The target is a DNA-binding protein from Hyphomicrobiales, possibly one domain of a longer chain. Its sequence: MQTIADIFDAFGGSSAVARVLGVGASTASEMKRRGNIPPKYWMGIVEGAKRLDLPGVTYEALAKIHAGAVGGAPGAVSDQAPEASEAAQ
The binder is a nanobody, a single antibody domain that reaches its target mainly through three loops, CDR1, CDR2 and CDR3. Its starting sequence: QVQLVESGGGLVQPGGSLRLSCAASGSIFIFNAMGWYRQAPGEQRESVASMFRKGTTNYADSVKGRFTISRDNAKNTVALQMNSLKPEDTAVYYCHALDREGLSSTKYWGQGTQVTVSS

Modelled complex:
Amino acid sequence: MQTIADIFDAFGGSSAVARVLGVGASTASEMKRRGNIPPKYWMGIVEGAKRLDLPGVTYEALAKIHAGAVGGAPGAVSDQAPEASEAAQ
Amino acid sequence: QVQLVESGGGLVQPGGSLRLSCAASGSIFIFNAMGWYRQAPGEQRESVASMFRKGTTNYADSVKGRFTISRDNAKNTVALQMNSLKPEDTAVYYCHALDREGLSSTKYWGQGTQVTVSS
């Protein structure tokens, strides 16, 4: 998990995240568009991922993604296989 | 109904490579996730690598940079390229698929393939 879009892919899209968090569809879409999940939703994300058995959706992943966003880092490429990322969303 | 079939396990020396493959049959939809778990003797089953529908990957920290997951959603197949293998990678490797319906999910497991890394 490297971006907020990656978290959304794990859940199956913005509508799925909205249902998991109990928020409006526009609220979830805006999180994805901004690349930011406010910390008040992190517990709902992690607990939802545990219930759905989604690997890699953890407090550590959320913290690393948000810490990494400060630098505006360019996309990295793994030397083994193409990295598939929805970061532009 | 849904059947996951693994292949590619075996015995290899430390530093060697193996490629695991898994094919899903009996499914009419693209899984939300496909990937690999492993279980060593006396340990709990752990996630090794996963790929979600749009290509998002997740790796266990112990395999990052050495293992590469790839997936063909059209064929419901997943592969794991395992490089620079270590004795600690010795385990039964299970193909895993996850299908999500509403607020719940259905898990599918292969029968497992043994990977042994030993001199």

Residues are numbered straight along each chain, not by an antibody scheme. The structures and the outcomes below are all computed predictions, and no experiment stands behind them.

The site on the target combines helix residues (D6, D9, A10, F11, R19, V20 and L52) with loop residues (M1, G12, D53, L54, P55 and G56). It is partly greasy and partly acidic. In the starting model, CDR1 offered N32, whose side chain hydrogen-bonded to the backbone of the target's A10. From CDR2, F52 lay against the target's M1, D9, A10 and P55, while T56 bonded to the target's D6 and D9. K54 gave D9 a hydrogen bond from its own backbone, but its charge sat near the target's K32. From CDR3, R100 bonded to the backbone of the target's F11, L103 covered R19 and V20, S105 bonded to the backbone of L52, and K107 formed a salt bridge with D53. Each variant below was built on the best design so far, called the parent.

The first change was F52Y, in CDR2. F52 was a purely greasy ring resting on the target's M1, D9, A10 and P55, and tyrosine keeps the ring but adds a hydroxyl. So, the F52Y variant versus the parent: it was predicted to bind tighter. Y52 still covered M1, D9 and A10, now touched L54 as well, and hydrogen-bonded to the backbone of P55. The likely gain was a polar bond added without giving up the aromatic surface. Y52 was carried forward into the new parent.

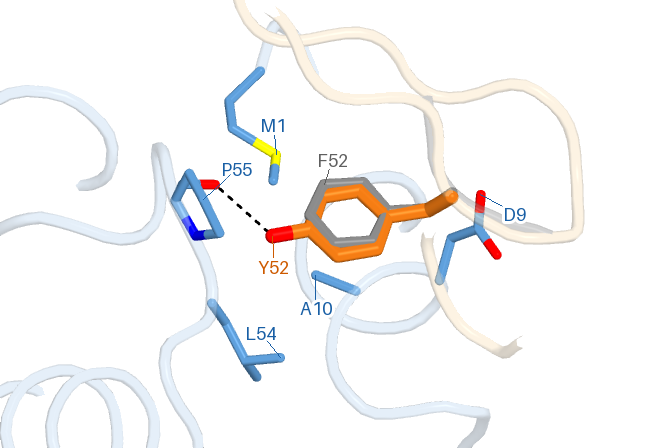
F52Y beside the target's M1, D9, A10, L54 and P55, with the old side chain in gray, the new one in orange and the target's residues in blue. Throughout, dashed lines are the polar contacts of just the one model drawn; the text counts only contacts that most of the models share.

Next came K107E, in CDR3. K107 lay along the target's D53 and paired with it in a salt bridge, and the change swapped a positive charge for a negative one. Note re K107E: it was predicted to weaken affinity for the target severely. The model could not place E107 with any confidence. Two negative charges facing each other probably account for much of the loss. The parent kept K107.

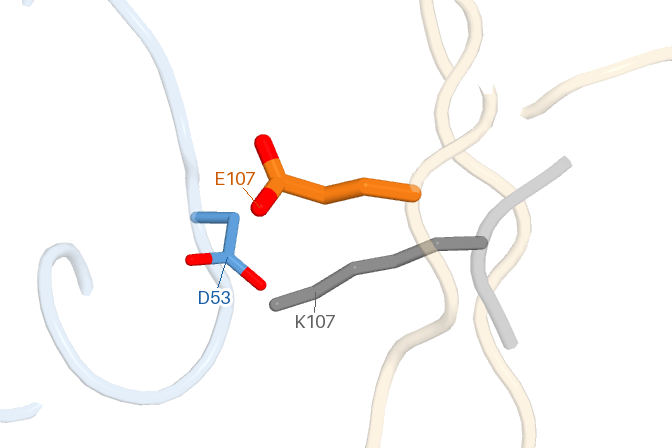
K107E at the target's D53.

L98W followed, also in CDR3. L98 only grazed the target's L52, D53 and L54, and tryptophan is much larger. Judged against the parent, L98W was predicted to confer diminished binding to the target. W98 did find contacts of its own, a hydrogen bond to the backbone of D53 and a surface on P55. Elsewhere, though, N32 lost its bond to A10 and L103 lost its hold on V20. The bulky ring may have disturbed its neighbors for less than it earned. L98 stayed.

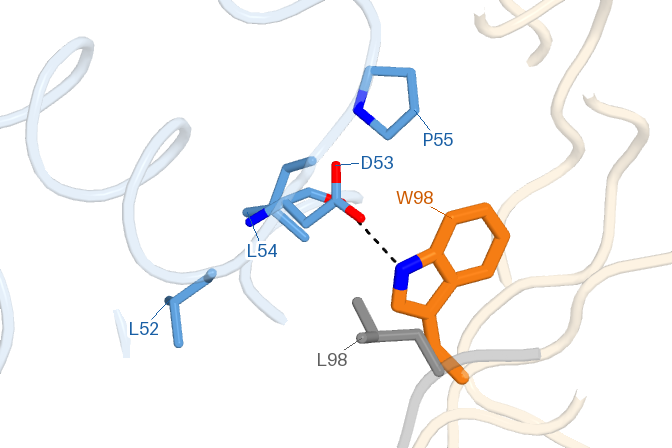
L98W near the target's L52, D53, L54 and P55.

The next variant paired two changes, Y52W in CDR2 and R100S in CDR3. Y52 covered the target's M1, D9, A10 and L54 and bonded to the backbone of P55, while R100 bonded to the backbone of F11. In the Y52W and R100S variant, recognition of the target was predicted to be far poorer than in the parent. Neither new side chain settled into a trustworthy position. Tryptophan is bulkier than tyrosine and serine much shorter than arginine, but the pair cannot show which change did the harm. Both were dropped.

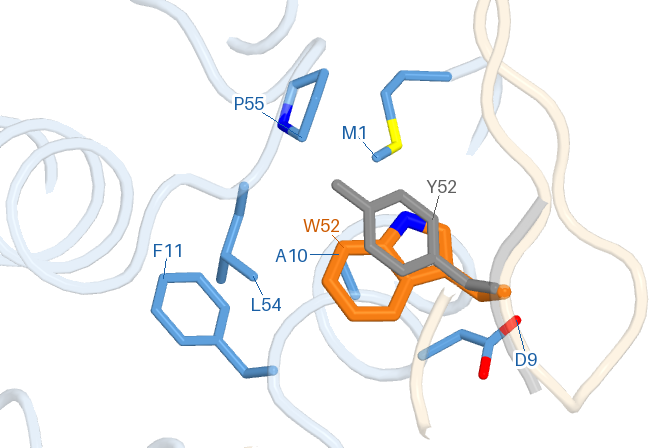
Y52W, laid onto the earlier design's pose, with the target's M1, D9, A10, F11, L54 and P55.

R100Q then tested position 100 alone. Glutamine removes the positive charge of R100 but can still form hydrogen bonds. The model suggested that R100Q left affinity for the target about where it was. Q100 kept the bond to the backbone of the target's F11 and also touched L52. The charge itself therefore seemed to matter little here. R100 remained in the parent.

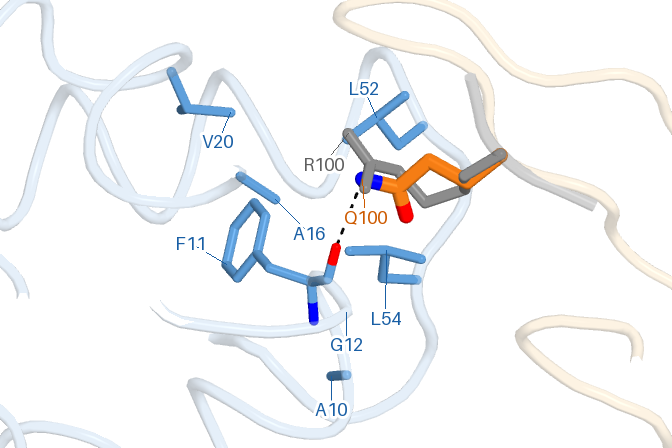
R100Q among the target's A10, F11, G12, A16, V20, L52 and L54.

G102R placed a long, charged side chain in CDR3 where G102 had only skimmed the target's R19. So, the G102R variant versus the parent: the two were predicted to bind about the same. R102 made no lasting contact with the target, and L103 lost its touch on V20. An arginine has little to gain beside another positive charge. G102 was kept.

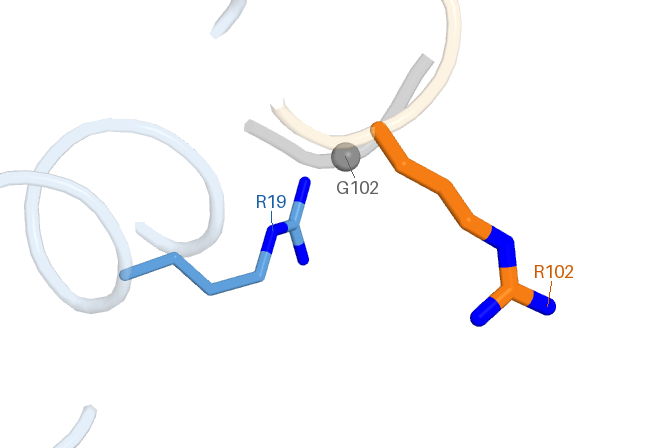
G102R near the target's R19.

K107N returned to the position facing the target's D53, where K107 held its salt bridge. Asparagine is shorter and neutral, yet still polar. Note re K107N: it was predicted to leave affinity for the target roughly as it was. N107 replaced the salt bridge with a hydrogen bond to D53 and still lay against it. Around it the contacts were reshuffled: K54 gained a salt bridge with D9, while N32 lost its bond to A10. A neutral polar group apparently could stand in for the lysine, as the acidic one could not. K107 stayed.

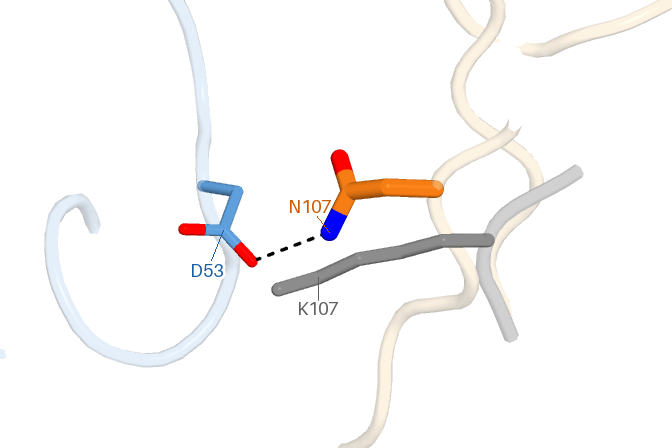
K107N at the target's D53.

Two CDR2 changes came together next, K54G and N58Y. K54 touched the target's D9 and bonded to it through its own backbone, with its charge near K32. N58 lay on P55 and G56. Judged against the parent, the K54G and N58Y pair was predicted to confer improved binding to the target. G54 kept the backbone bond to D9, and Y58 covered the same two residues as before. Losing a charge near K32 and gaining a broader ring over P55 could each have helped, but the two were not separated. Both G54 and Y58 entered the new parent.

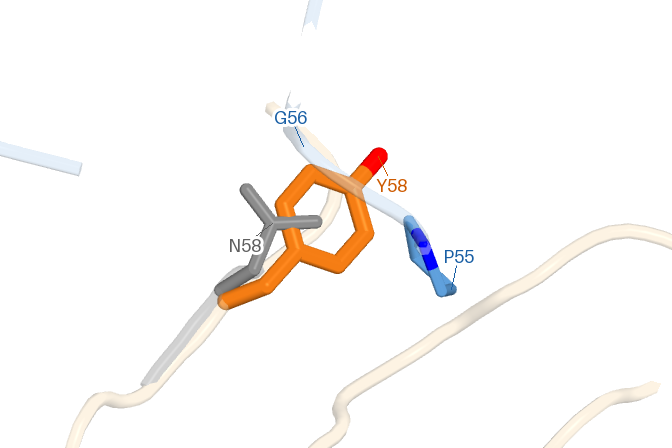
N58Y over the target's P55 and G56.

The next pair was N32H in CDR1 and G54R in CDR2. N32 bonded to the backbone of the target's A10, and G54 gave D9 its backbone bond. In the N32H and G54R variant, recognition of the target was predicted to be poorer than in the parent. H32 kept the bond to A10. R54 lay against D9 but brought a positive charge back near K32, and the backbone bonds from G54 and G55 to D9 were gone. The lost bonds fit the decline, though the pair leaves the blame unassigned. Neither change was kept.

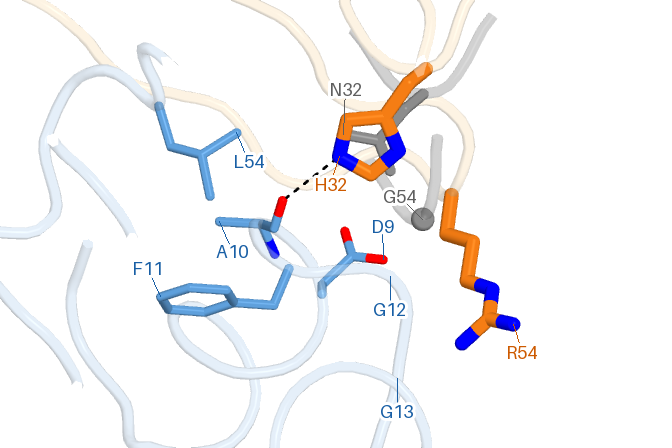
N32H and G54R near the target's D9, A10, F11, G12, G13 and L54.

Y52K was then combined with H96Y. Y52 held its broad CDR2 contact with the target's M1, D9, A10 and L54 and its bond to P55, whereas H96, in CDR3, had no steady contact. The model suggested that Y52K with H96Y left affinity for the target far lower than before. Neither new residue could be placed reliably. Lysine lacks the aromatic ring that covered this greasy patch, a plausible cause, but H96Y may have contributed. The parent was unchanged.

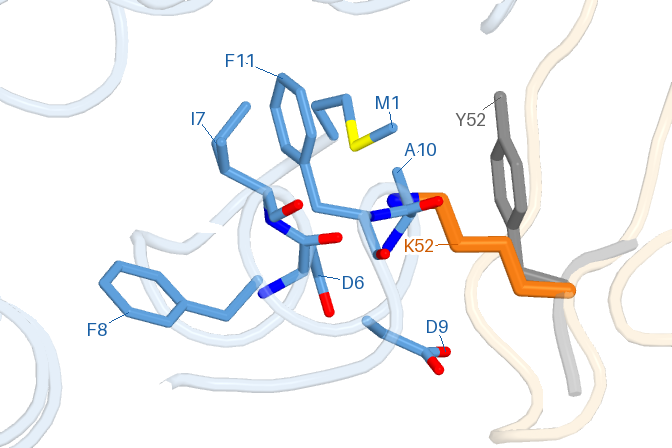
Y52K, laid onto the earlier design's pose, with the target's M1, D6, I7, F8, D9, A10 and F11.

Another pair joined Y52M to L98N. The same tyrosine contacts were at stake, along with the light touch of L98 on the target's L52, D53 and L54. So, the Y52M and L98N variant versus the parent: it was predicted to bind much weaker. M52 reached only D9 and A10, losing M1, L54 and the bond to P55. N98 gained a hydrogen bond to the backbone of L52. That gain evidently did not make up for the losses, though the share of each change is unknown. Both were set aside.

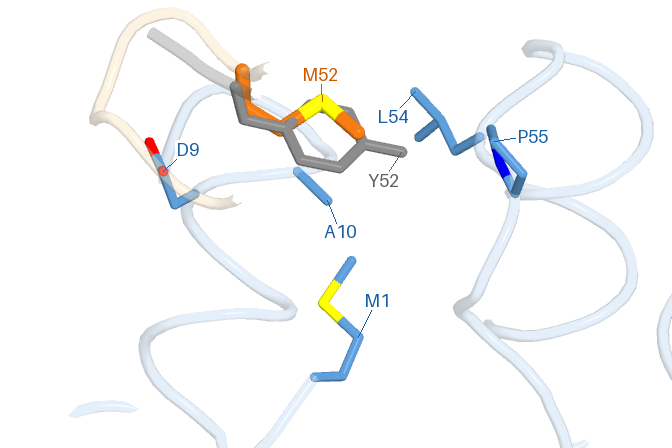
Y52M beside the target's M1, D9, A10, L54 and P55.

N32V addressed CDR1 alone. N32 bonded through its side chain to the backbone of the target's A10, and valine is of similar size but greasy. Note re N32V: it was predicted to weaken affinity for the target severely. V32 merely brushed A10. Valine's side chain cannot form a hydrogen bond, so the lost bond is the likeliest reason. N32 stayed.

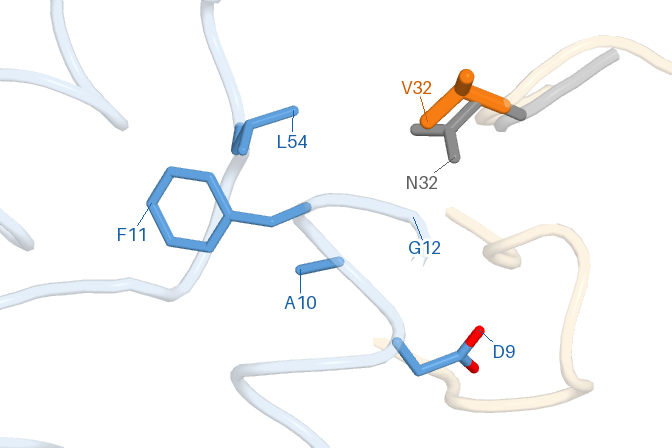
N32V near the target's D9, A10, F11, G12 and L54.

N32Y tried a large side chain there that can both bond and stack. Judged against the parent, N32Y was predicted to confer greatly diminished binding to the target. Yet Y32 bonded to the backbone of the target's D9, A10 and G12 and lay against A10. Meanwhile Y52 lost its contact with D9, and so did the backbone of G54. The extra bulk may have pushed CDR2 out of place, but the contacts alone do not explain so large a drop. N32 was kept again.

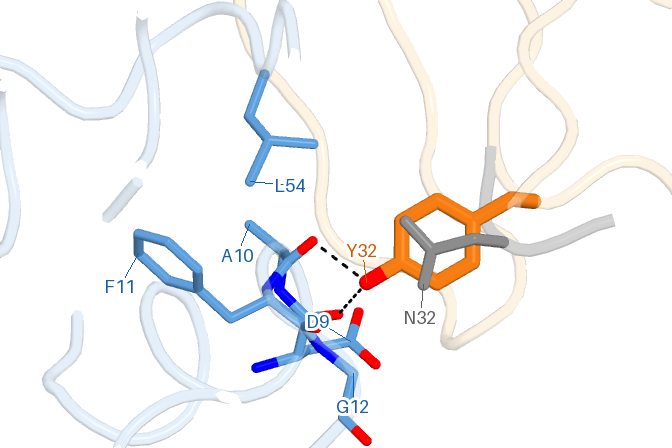
N32Y near the target's D9, A10, F11, G12 and L54.

S104T was a small change in CDR3, adding one methyl group where S104 just met the target's L52. In the S104T variant, recognition of the target was predicted to be about equal to that of the parent. T104 made the same faint contact, so there was little reason for a shift. S104 remained.

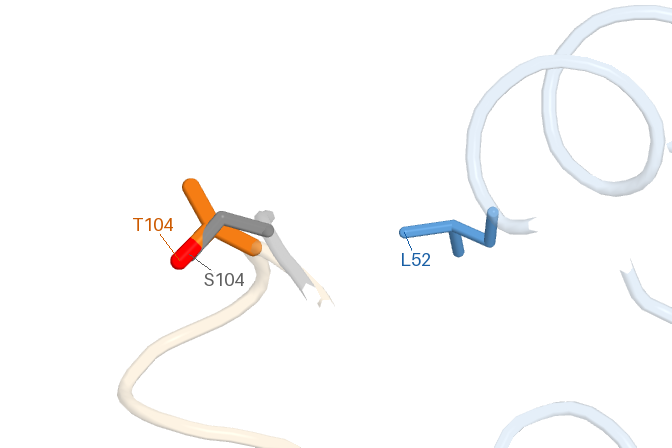
S104T near the target's L52.

R100L came back to position 100. R100 bonded to the backbone of the target's F11 and touched L52, while leucine is greasy and uncharged. The model suggested that R100L left affinity for the target higher than before. L100 gave up the hydrogen bond but lay against both F11 and L52. A greasy side chain probably suits these two greasy neighbors better than a polar one. L100 joined the parent.

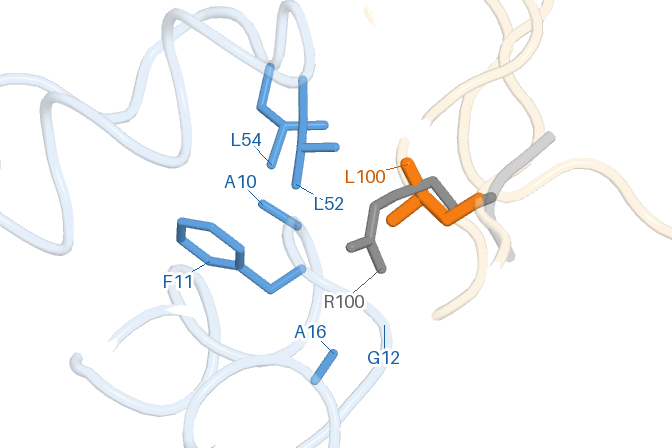
R100L among the target's A10, F11, G12, A16, L52 and L54.

N32H was next paired with S50E in CDR2. N32 held its bond to the target's A10, and S50 scarcely met P55. So, the N32H and S50E variant versus the parent: it was predicted to bind weaker. H32 kept the bond to A10, and E50 gained a contact with P55. The listed contacts do not explain the decline, and the pair does not say which change caused it. Both were dropped.

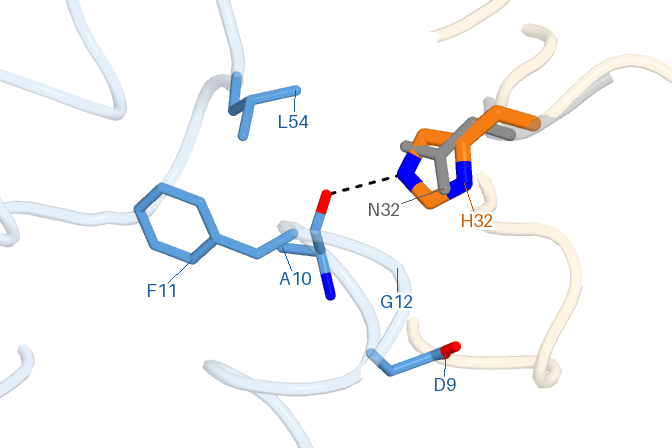
N32H, from the variant that also carried S50E, near the target's D9, A10, F11, G12 and L54.

N32H was also modelled alone, with the same bond from N32 to the target's A10 in question. Note re N32H: it was predicted to weaken affinity for the target. H32 again kept that bond, but Y52 lost its contact with D9 and G55 lost its backbone bond there. Histidine is larger than asparagine, which may have unsettled CDR2. On its own, then, this change was enough for a predicted loss. N32 stayed.

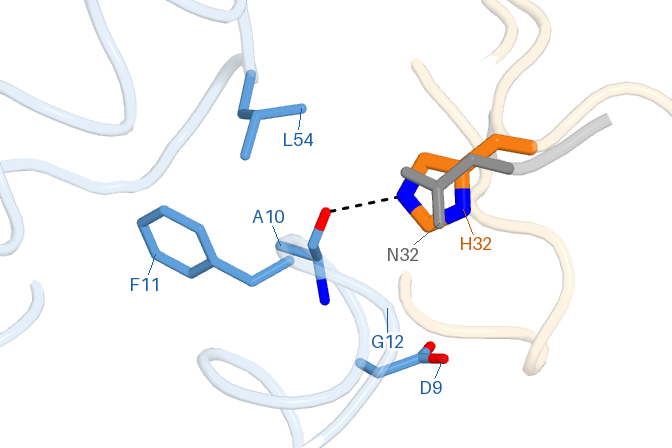
N32H as a single change, near the target's D9, A10, F11, G12 and L54.

L98F put an aromatic ring in CDR3 where L98 made slight contact with the target's L52, D53 and L54. Judged against the parent, L98F was predicted to confer diminished binding to the target. F98 lay against L54, but S105 lost its side-chain bond to the backbone of L52. As with the larger tryptophan, added bulk may have cost a neighbor its contact. L98 was retained.

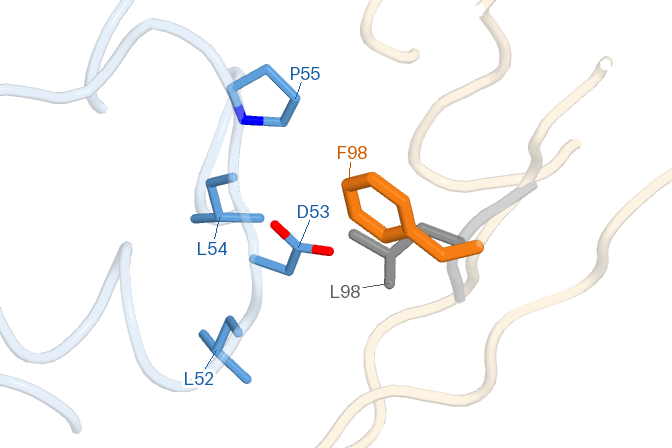
L98F near the target's L52, D53, L54 and P55.

The best design overall was therefore the parent carrying F52Y, K54G, N58Y and R100L. It was predicted to bind far better than the starting design, and its interface was modelled with confidence. Its sequence: QVQLVESGGGLVQPGGSLRLSCAASGSIFIFNAMGWYRQAPGEQRESVASMYRGGTTYYADSVKGRFTISRDNAKNTVALQMNSLKPEDTAVYYCHALDLEGLSSTKYWGQGTQVTVSS

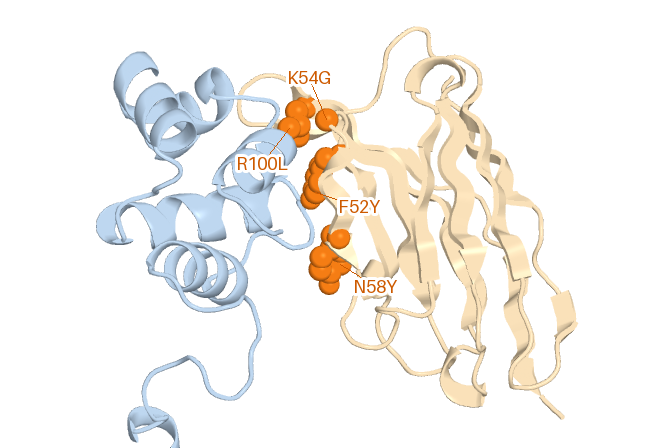
The whole final complex, with the target in pale blue, the binder in pale orange and the side chains that differ from the start as orange spheres.

For this target, the predictions favor a binder that pairs greasy cover with a few well-kept hydrogen bonds. Position 52 wants a tyrosine, with its ring over the target's M1, A10 and L54 and a bond to the backbone of P55. Phenylalanine was weaker, and tryptophan, lysine and methionine all fared far worse, though each of those three came with a second change. Position 32 wants asparagine: valine lost the bond to A10, while histidine and tyrosine kept it and still fell short, so a bond alone is not enough.

Position 100 favors leucine against F11 and L52. Glutamine merely matched arginine, and serine was never tested alone. Glycine at 54 with tyrosine at 58 is favored as a pair, their separate shares unknown. Position 107, facing D53, accepts lysine or asparagine but should not be acidic. Position 98 is best left as leucine, since both aromatic replacements were predicted to weaken binding. Positions 102 and 104 tolerated the single change tried at each.

T56, L103 and S105 were never changed, but their modelled contacts, with D6 and D9, with R19 and V20, and with L52, are reasons to preserve them. Above all, the predictions caution against judging a change by its new contacts alone: several variants gained some and were still predicted to bind worse, often with contacts lost elsewhere.